A glutamate in a loop sits at the centre of this site, with aromatic and aliphatic side chains nearby. It belongs to the target, a T9SS type A sorting domain-containing protein from Mangrovimonas sp.

The target sequence, possibly a single domain, is: MKIKCYYQNQELTVSSQNTITAIHIYDLNGKVFYAIEPKKNNLTISLIDFNMASSVYIVKVQTQQGNFYKKFFVDKRFN

The starting binder, an antibody Fv, is: VH: QVQLQESGPGLVAPSQSLSITCTVSGFSLTSYAVNWVRQPPGKGLEWLGMIIVNGQALYNSALKSRLSISKDNSKSQVFLKMNSLHTDDTARYYCARLSGLYLDYWGQGTTLTVSS VL: DIVLTQSPASLSASVGETVTITCRASGNVDDDLAWYQQKQGKSPQLLVYYASNLADGVPSRFSGSGSGTQYSLKINSLQPEDFGSYYCQHTRRYPWTFGGGTKLEIK

A model of the two together, with the target as the first chain:
């Protein structure tokens, strides 16, 4: 199982060999910021229009074969 | 199971404000975003905005100055407010649940008529 | 804003015919495109998500295709219950705009 996940140009891109059943984005306090159930192997989520503090966020990618977690940094100075 | 139901005033005079409530059941507002869409009589669908799980709202840019979307998670309610109504705001107003990047369940809609 | 242009705006067809409705985006939407059916007097219902995936319960005579800026909805062997309006919607960038709609009437 291989999951690629990266944050670039205010967009979060997720690519998986297995169908992604859910994506959750958490703030540092563990609160859910954003949640979707894409049912797709690849997608891009635009964060450009959201009001997000400069901080580390955690994305959880759920698939049928397991969960993948990644930290990413949002810098509001370049938002 | 999953249901959304809109309720609103029906008839409102121009220049006044609209308030429509979307009551949801079968899912939690802490887990799903909700969108607002309207349809003027005989015309197409227009996306108004959405409220995401953390309570932040995004709006159609053409209407942003007049719209406010909020929610009460404990009451399972989402609220649409629109100020400075015109007769052009006459439409059927729908709420719909965001699943992936698509709207899988829609309410039946409520009609707003703006007339003097 | 990304503008979706649907064509045709209306069409008439007979039961049993195959029809195709197109949706052109003013910018790349990367398959973040859904199709909705609205029967007269009813709420819209999801038909297709991510350009080509059929929603649960949608007959296999419906199919979506396309990529980038060009998308299509095809209805094979048209049935009486298929007449109504069809809308595409993108979810690539905010605002999440709809196409202008296509009204399908049965001859």
């Amino acid at each position: 199982m291989k999951i690629k996940c990266y944050y670039q140009n205010q967009e979060l891109t997720v690519s998986s060999q297995n169908t992604i059943t859910a994506i959750h984005i958490y703030d540092l306090n563990g609160k859910v910021f954003y949640a979707i159930e894409p049912k797709k192997n690849n997608l891009t989520i635009s964060l450009i229009d959201f009001n997000m503090a400069s901080s580390v966020y955690i994305v959880k990618v759920q698939t049928q074969q397991g969960n993948f977690y990644k930290k990413f940094f949002v810098d509001k100075r370049f938002n | 199971q999953v249901q959304l139901q809109e309720s609103g005033p029906g008839l409102v005079a121009p220049s006044q404000s609209l308030s429509i409530t979307c009551t949801v059941s079968g899912f939690s507002l802490t887990s799903y975003a909700v969108n607002w869409v309207r349809q003027p009589p005989g015309k197409g669908l227009e996306w108004l905005g959405m409220i995401i799980v953390n309570g932040q709202a995004l709006y159609n840019s053409a209407l942003k100055s007049r719209l406010s979307i909020s929610k009460d998670n404990s009451k399972s309610q989402v609220f649409l407010k629109m100020n400075s109504l015109h007769t052009d705001d006459t439409a059927r107003y729908y709420c719909a649940r965001l699943s992936g990047l698509y709207l899988d369940y829609w309410g039946q809609g409520t009609t707003l008529t703006v007339s003097s | 804003d990304i503008v979706l242009t649907q064509s045709p705006a209306s069409l008439s067809a007979s039961v049993g015919e195959t029809v195709t409705i197109t949706c052109r985006a003013s910018g790349n939407v990367d398959d973040d495109l859904a199709w909705y059916q609205q029967k007269q007097g009813k709420s819209p219902q999801l038909l297709v998500y991510y350009a080509s995936n059929l929603a649960d319960g949608v007959p296999s005579r419906f199919s979506g295709s396309g990529s980038g800026t060009q998308y299509s909805l095809k209805i094979n062997s048209l049935q009486p219950e298929d007449f109504g309006s069809y809308y595409c919607q993108h979810t690539r960038r905010y605002p999440w705009t709809f196409g202008g709609g296509t009204k399908l009437e049965i001859k």

Binder residues are marked HC or LC for heavy or light chain and numbered sequentially along each chain, rather than by an antibody scheme. Unmarked residues are the target's, including that glutamate, E37. All structures and outcomes here are computed predictions, not measurements. Each variant is built on and compared with the incumbent, the best design so far.

Q: HC G100 shares a backbone hydrogen bond with E37. Would HC G100L make the binder better?

A: Probably not; predicted binding is far worse. The variant cannot be placed reliably on the target. Glycine likely lets the two backbones approach closely, leaving no room for leucine.

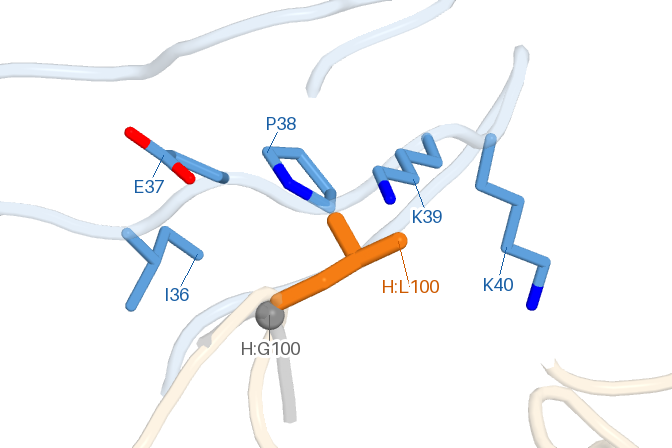
HC G100L is overlaid on the incumbent's pose near I36, E37 and P38, with the old side chain gray, the new one orange and target residues blue. The close-ups each come from a single predicted structure, whose polar contacts are dashed; only those that persist from model to model count as bonds in the text.

Q: LC Y49, a framework residue, grazes K39. Does LC Y49W help the binder stick?

A: No, it makes modelled binding much worse, and no dependable complex emerges. The larger ring may crowd the target loop, though so light a contact explains little.

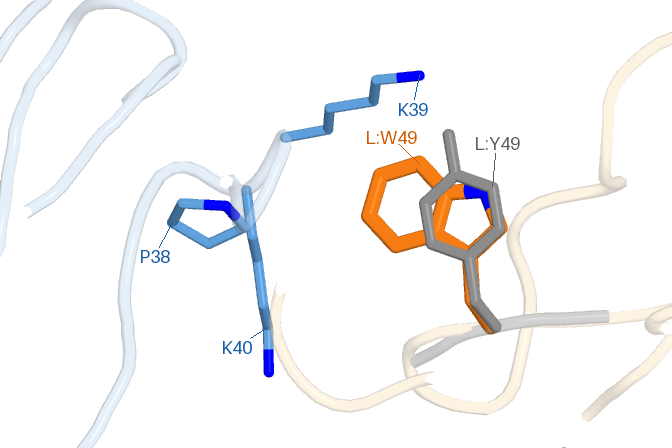
LC Y49W is overlaid on the incumbent's pose beside P38, K39 and K40.

Q: HC I52, in CDR-H2, nestles among F33, Y34 and F50. Does HC I52E lose or gain affinity?

A: It loses a great deal of predicted affinity, and its placement becomes uncertain. Burying a carboxylate among aromatic rings probably costs both hydrophobic contact and the charge's hydration.

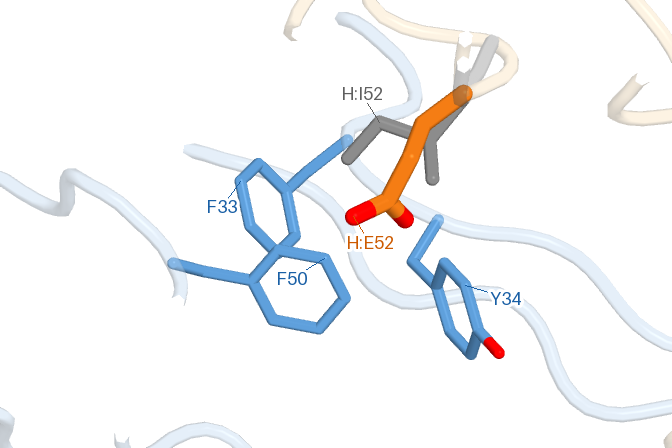
HC I52E is overlaid on the incumbent's pose among F33, Y34 and F50.

Q: HC L58, also in CDR-H2, rests against D49 and F50. Is HC L58D better, worse or a tie?

A: Far worse, by prediction, with no trustworthy bound structure. Aspartate is a poor partner for the F50 ring and may also repel D49.

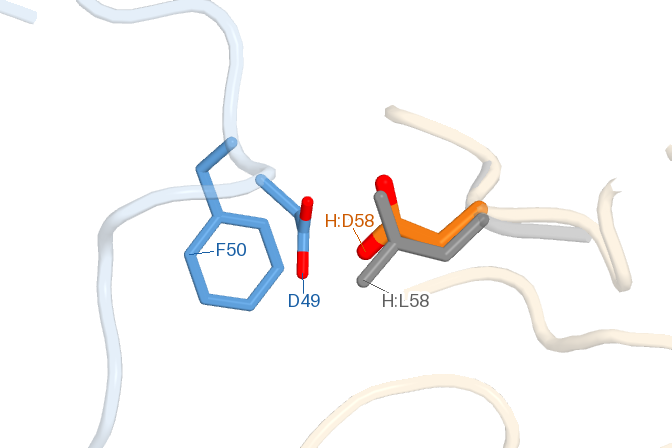
HC L58D is overlaid on the incumbent's pose next to D49 and F50.

Q: HC Y102, in CDR-H3, brushes E37, P38 and K39, while LC Y94, in CDR-L3, lies against D49 and F50. Does binding rise after HC Y102V/LC Y94K?

A: No, computed binding falls steeply, and the complex is left unresolved. Valine may be too short, or lysine may sit badly beside F50, but their effects cannot be separated.

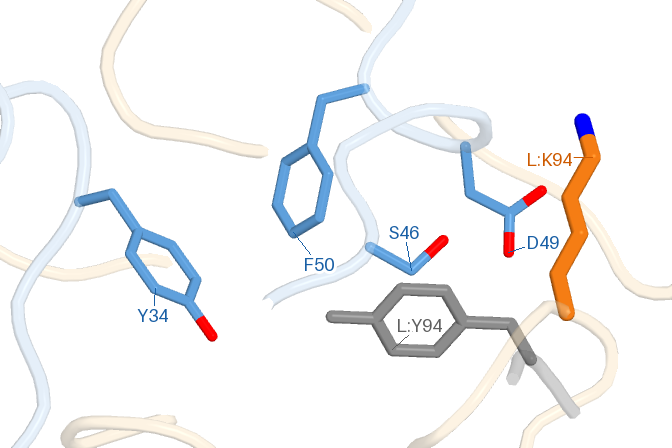
LC Y94K is shown with Y34, S46, D49 and F50.

Q: HC S99, in CDR-H3, hydrogen-bonds to E37, backbone to backbone. Would binding be better or worse after HC S99G?

A: Better, as modelled, and this variant replaces the starting design as the incumbent. The backbone bond survives, HC L98 now meets Y34 and I36, and HC Y102 bonds to the P38 backbone. HC V53 leaves Y34, and LC R93 loses its salt bridge to E11. Glycine's flexibility plausibly lets the loop settle more snugly.

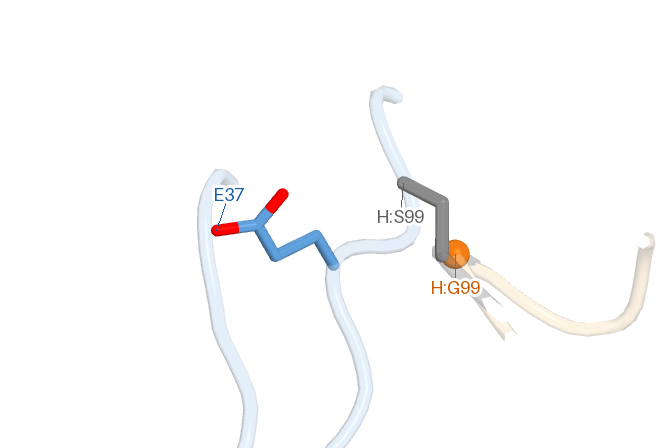
HC S99G is shown beside E37.

Q: In this incumbent, HC L58 contacts F50 and LC Y49 leans on K39. Would HC L58F/LC Y49M improve the binder?

A: Probably not; the prediction is far worse and offers no reliable arrangement. Phenylalanine may be too bulky, or methionine may cover K39 less well than a flat ring. Either edit could be responsible.

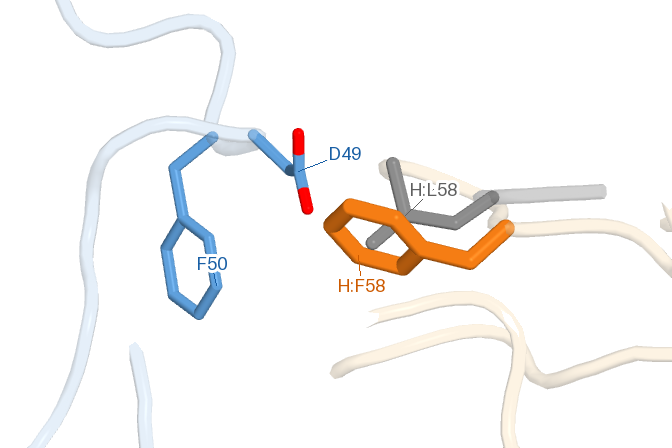
HC L58F is shown with D49 and F50.

Q: HC T30, in CDR-H1, makes no lasting contact with the target. Does HC T30S make the binder stick better?

A: No, predicted binding stays roughly where it was, and the edit is not kept. Serine only skims V32, so the missing methyl group seems to matter little.

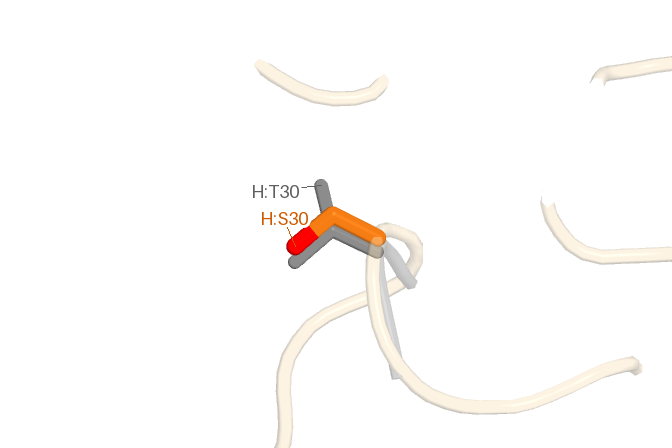
HC T30S is shown with no target residue close enough to draw.

Q: HC S31 grazes A35, while LC Y94 touches D49 and F50 and bonds to D49 through its own backbone. Does HC S31I/LC Y94L lose or gain affinity?

A: It gains predicted affinity and becomes the incumbent. HC I31 lightly touches H24 and A35, while LC L94 keeps its hold on D49 but gives up F50. HC M50 comes against F50 as HC Q56 leaves it, and LC R93 reaches I48. Hydrophobic packing may be better distributed, though neither edit can be credited alone.

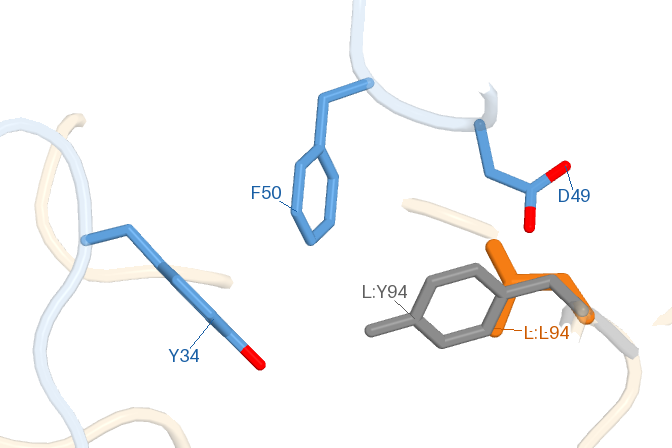
LC Y94L is shown with Y34, D49 and F50.

Q: HC L98 sits against Y34 and I36, and HC G99 pairs with the E37 backbone. Does binding rise after HC L98F/HC G99H?

A: No, it drops sharply in the prediction, with no convincing bound position. The added rings probably overfill a closely fitted stretch of CDR-H3, although one alone might suffice.

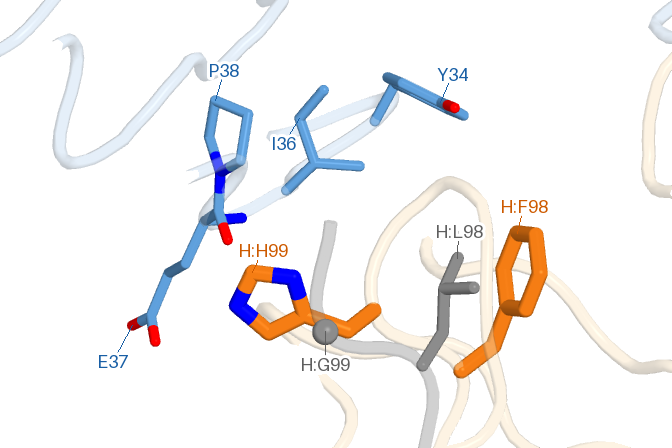
HC L98F/HC G99H is shown with Y34, I36, E37 and P38.

Q: HC T30 now just reaches V32. On this incumbent, is HC T30S better, worse or a tie?

A: A predicted tie, so threonine stays. Serine has no persistent contact, suggesting that this position lies at the rim of the interface.

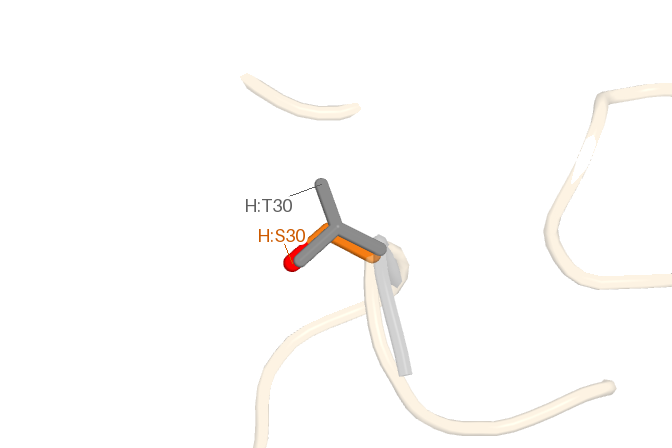
HC T30S is shown without target residues, none being near enough.

Q: HC Y102 hydrogen-bonds to the E37 backbone. Would binding be better or worse after HC Y102L?

A: Much worse, according to the model. Leucine makes no steady contact, and the backbone bond between HC N54 and F33 disappears. HC D104 no longer sits near the like-charged E37, but that does not compensate. Tyrosine's reach and hydroxyl seem important, which also fits the earlier variant with valine here.

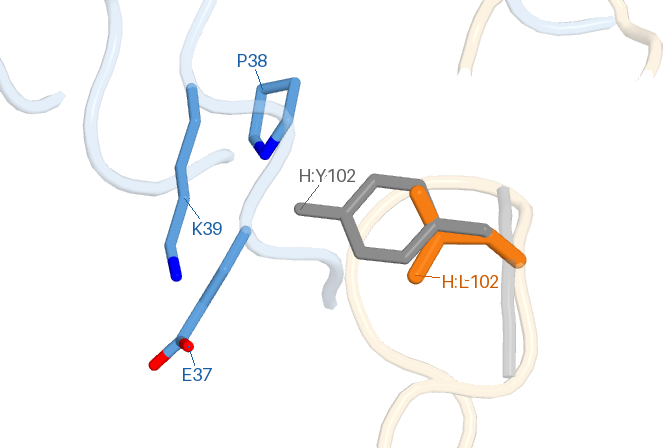
HC Y102L is shown with E37, P38 and K39.

Q: HC R97, in CDR-H3, has only glancing contact with E37. Would HC R97F make the binder better?

A: Probably not; computed binding looks worse. Phenylalanine does not engage the target. HC Y32 gains contact with A35 and HC V53 with F33, while the HC N54 bond to F33 and the closeness of HC D104 to E37 both go. Arginine's positive charge may be needed to offset those neighbouring acids.

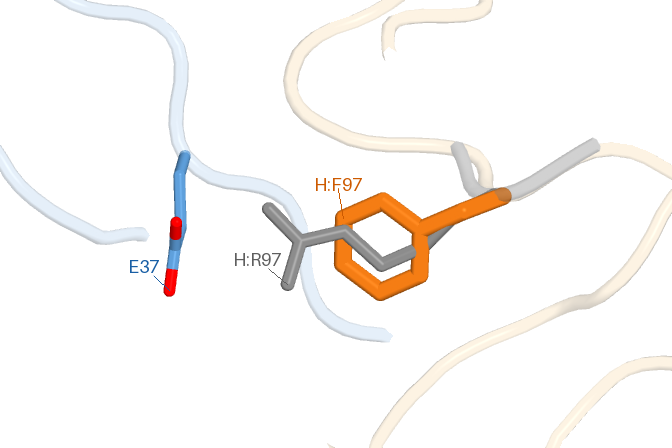
HC R97F is shown beside E37.

Q: HC Q56, in CDR-H2, lies along N51 and bonds to its backbone. Does HC Q56E tighten the binder's grip?

A: No, it weakens predicted binding. Glutamate retains the N51 contacts, but HC N54 loses its backbone bond to F33. A negative charge near D49 may be unwelcome, although the local contacts do not establish this.

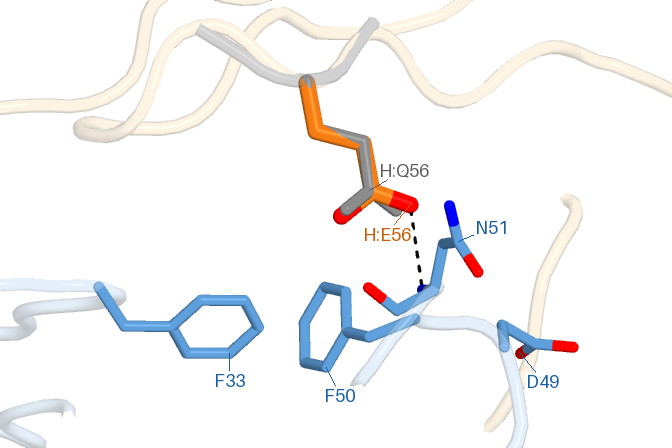
HC Q56E is shown with F33, D49, F50 and N51.

Q: HC V53, in CDR-H2, presses against V32. Does HC V53A lose or gain affinity?

A: It gains modelled affinity and becomes the incumbent. Alanine still contacts V32, HC Y32 meets A35, and HC R97 forms a salt bridge with E37. The smaller side chain may let the heavy chain seat more closely. The HC N54 bond to F33 is lost here too, so its loss alone is unlikely to explain the earlier setbacks.

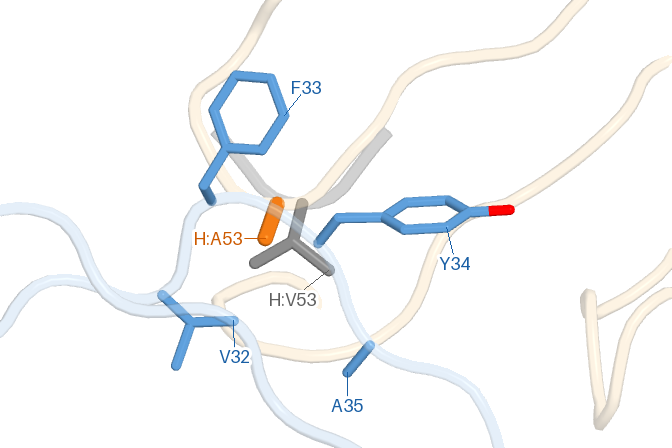
HC V53A is shown with V32, F33, Y34 and A35.

The best design overall carries HC S31I/HC V53A/HC S99G/LC Y94L and is predicted to bind far better than the start, with a confidently modelled interface.

Its sequence is: VH: QVQLQESGPGLVAPSQSLSITCTVSGFSLTIYAVNWVRQPPGKGLEWLGMIIANGQALYNSALKSRLSISKDNSKSQVFLKMNSLHTDDTARYYCARLGGLYLDYWGQGTTLTVSS VL: DIVLTQSPASLSASVGETVTITCRASGNVDDDLAWYQQKQGKSPQLLVYYASNLADGVPSRFSGSGSGTQYSLKINSLQPEDFGSYYCQHTRRLPWTFGGGTKLEIK

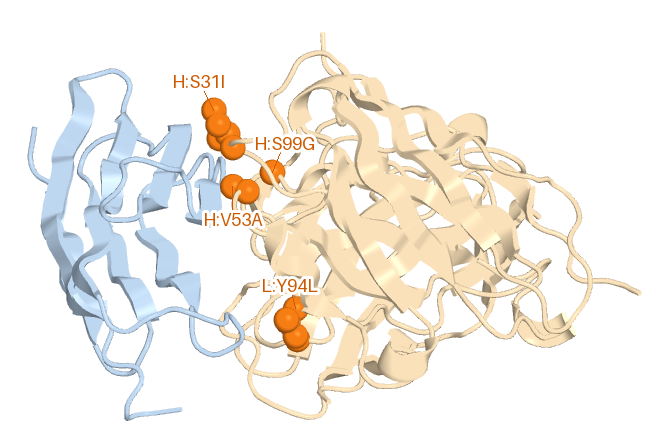
The whole final complex shows the target in pale blue, the binder in pale orange and the side chains that differ from the start as orange spheres.

The predictions favor a binder that surrounds E37. Glycines at HC 99 and 100 pair with its backbone, HC R97 supplies the opposite charge, HC Y32 adds a hydrogen bond, and HC Y102 bonds to the backbone of E37 and P38.

For the hydrophobic surface of F33, Y34, I36 and F50, they favor medium-sized nonpolar side chains: HC M50, HC I52, HC L58, HC L98 and HC L101. A small alanine at HC 53 suits V32, and neutral HC Q56 suits N51. LC Y49 and LC Y50 cover K39 and K40, while LC R92 and LC R93 pair with E11 and D49. HC I31 and LC L94 are supported only as a pair, and HC 30 accepts threonine or serine.

The predictions argue against acids at HC 52, 56 or 58, extra bulk across HC 98 to 100, tryptophan at LC 49, and nonpolar replacements for HC R97 or HC Y102.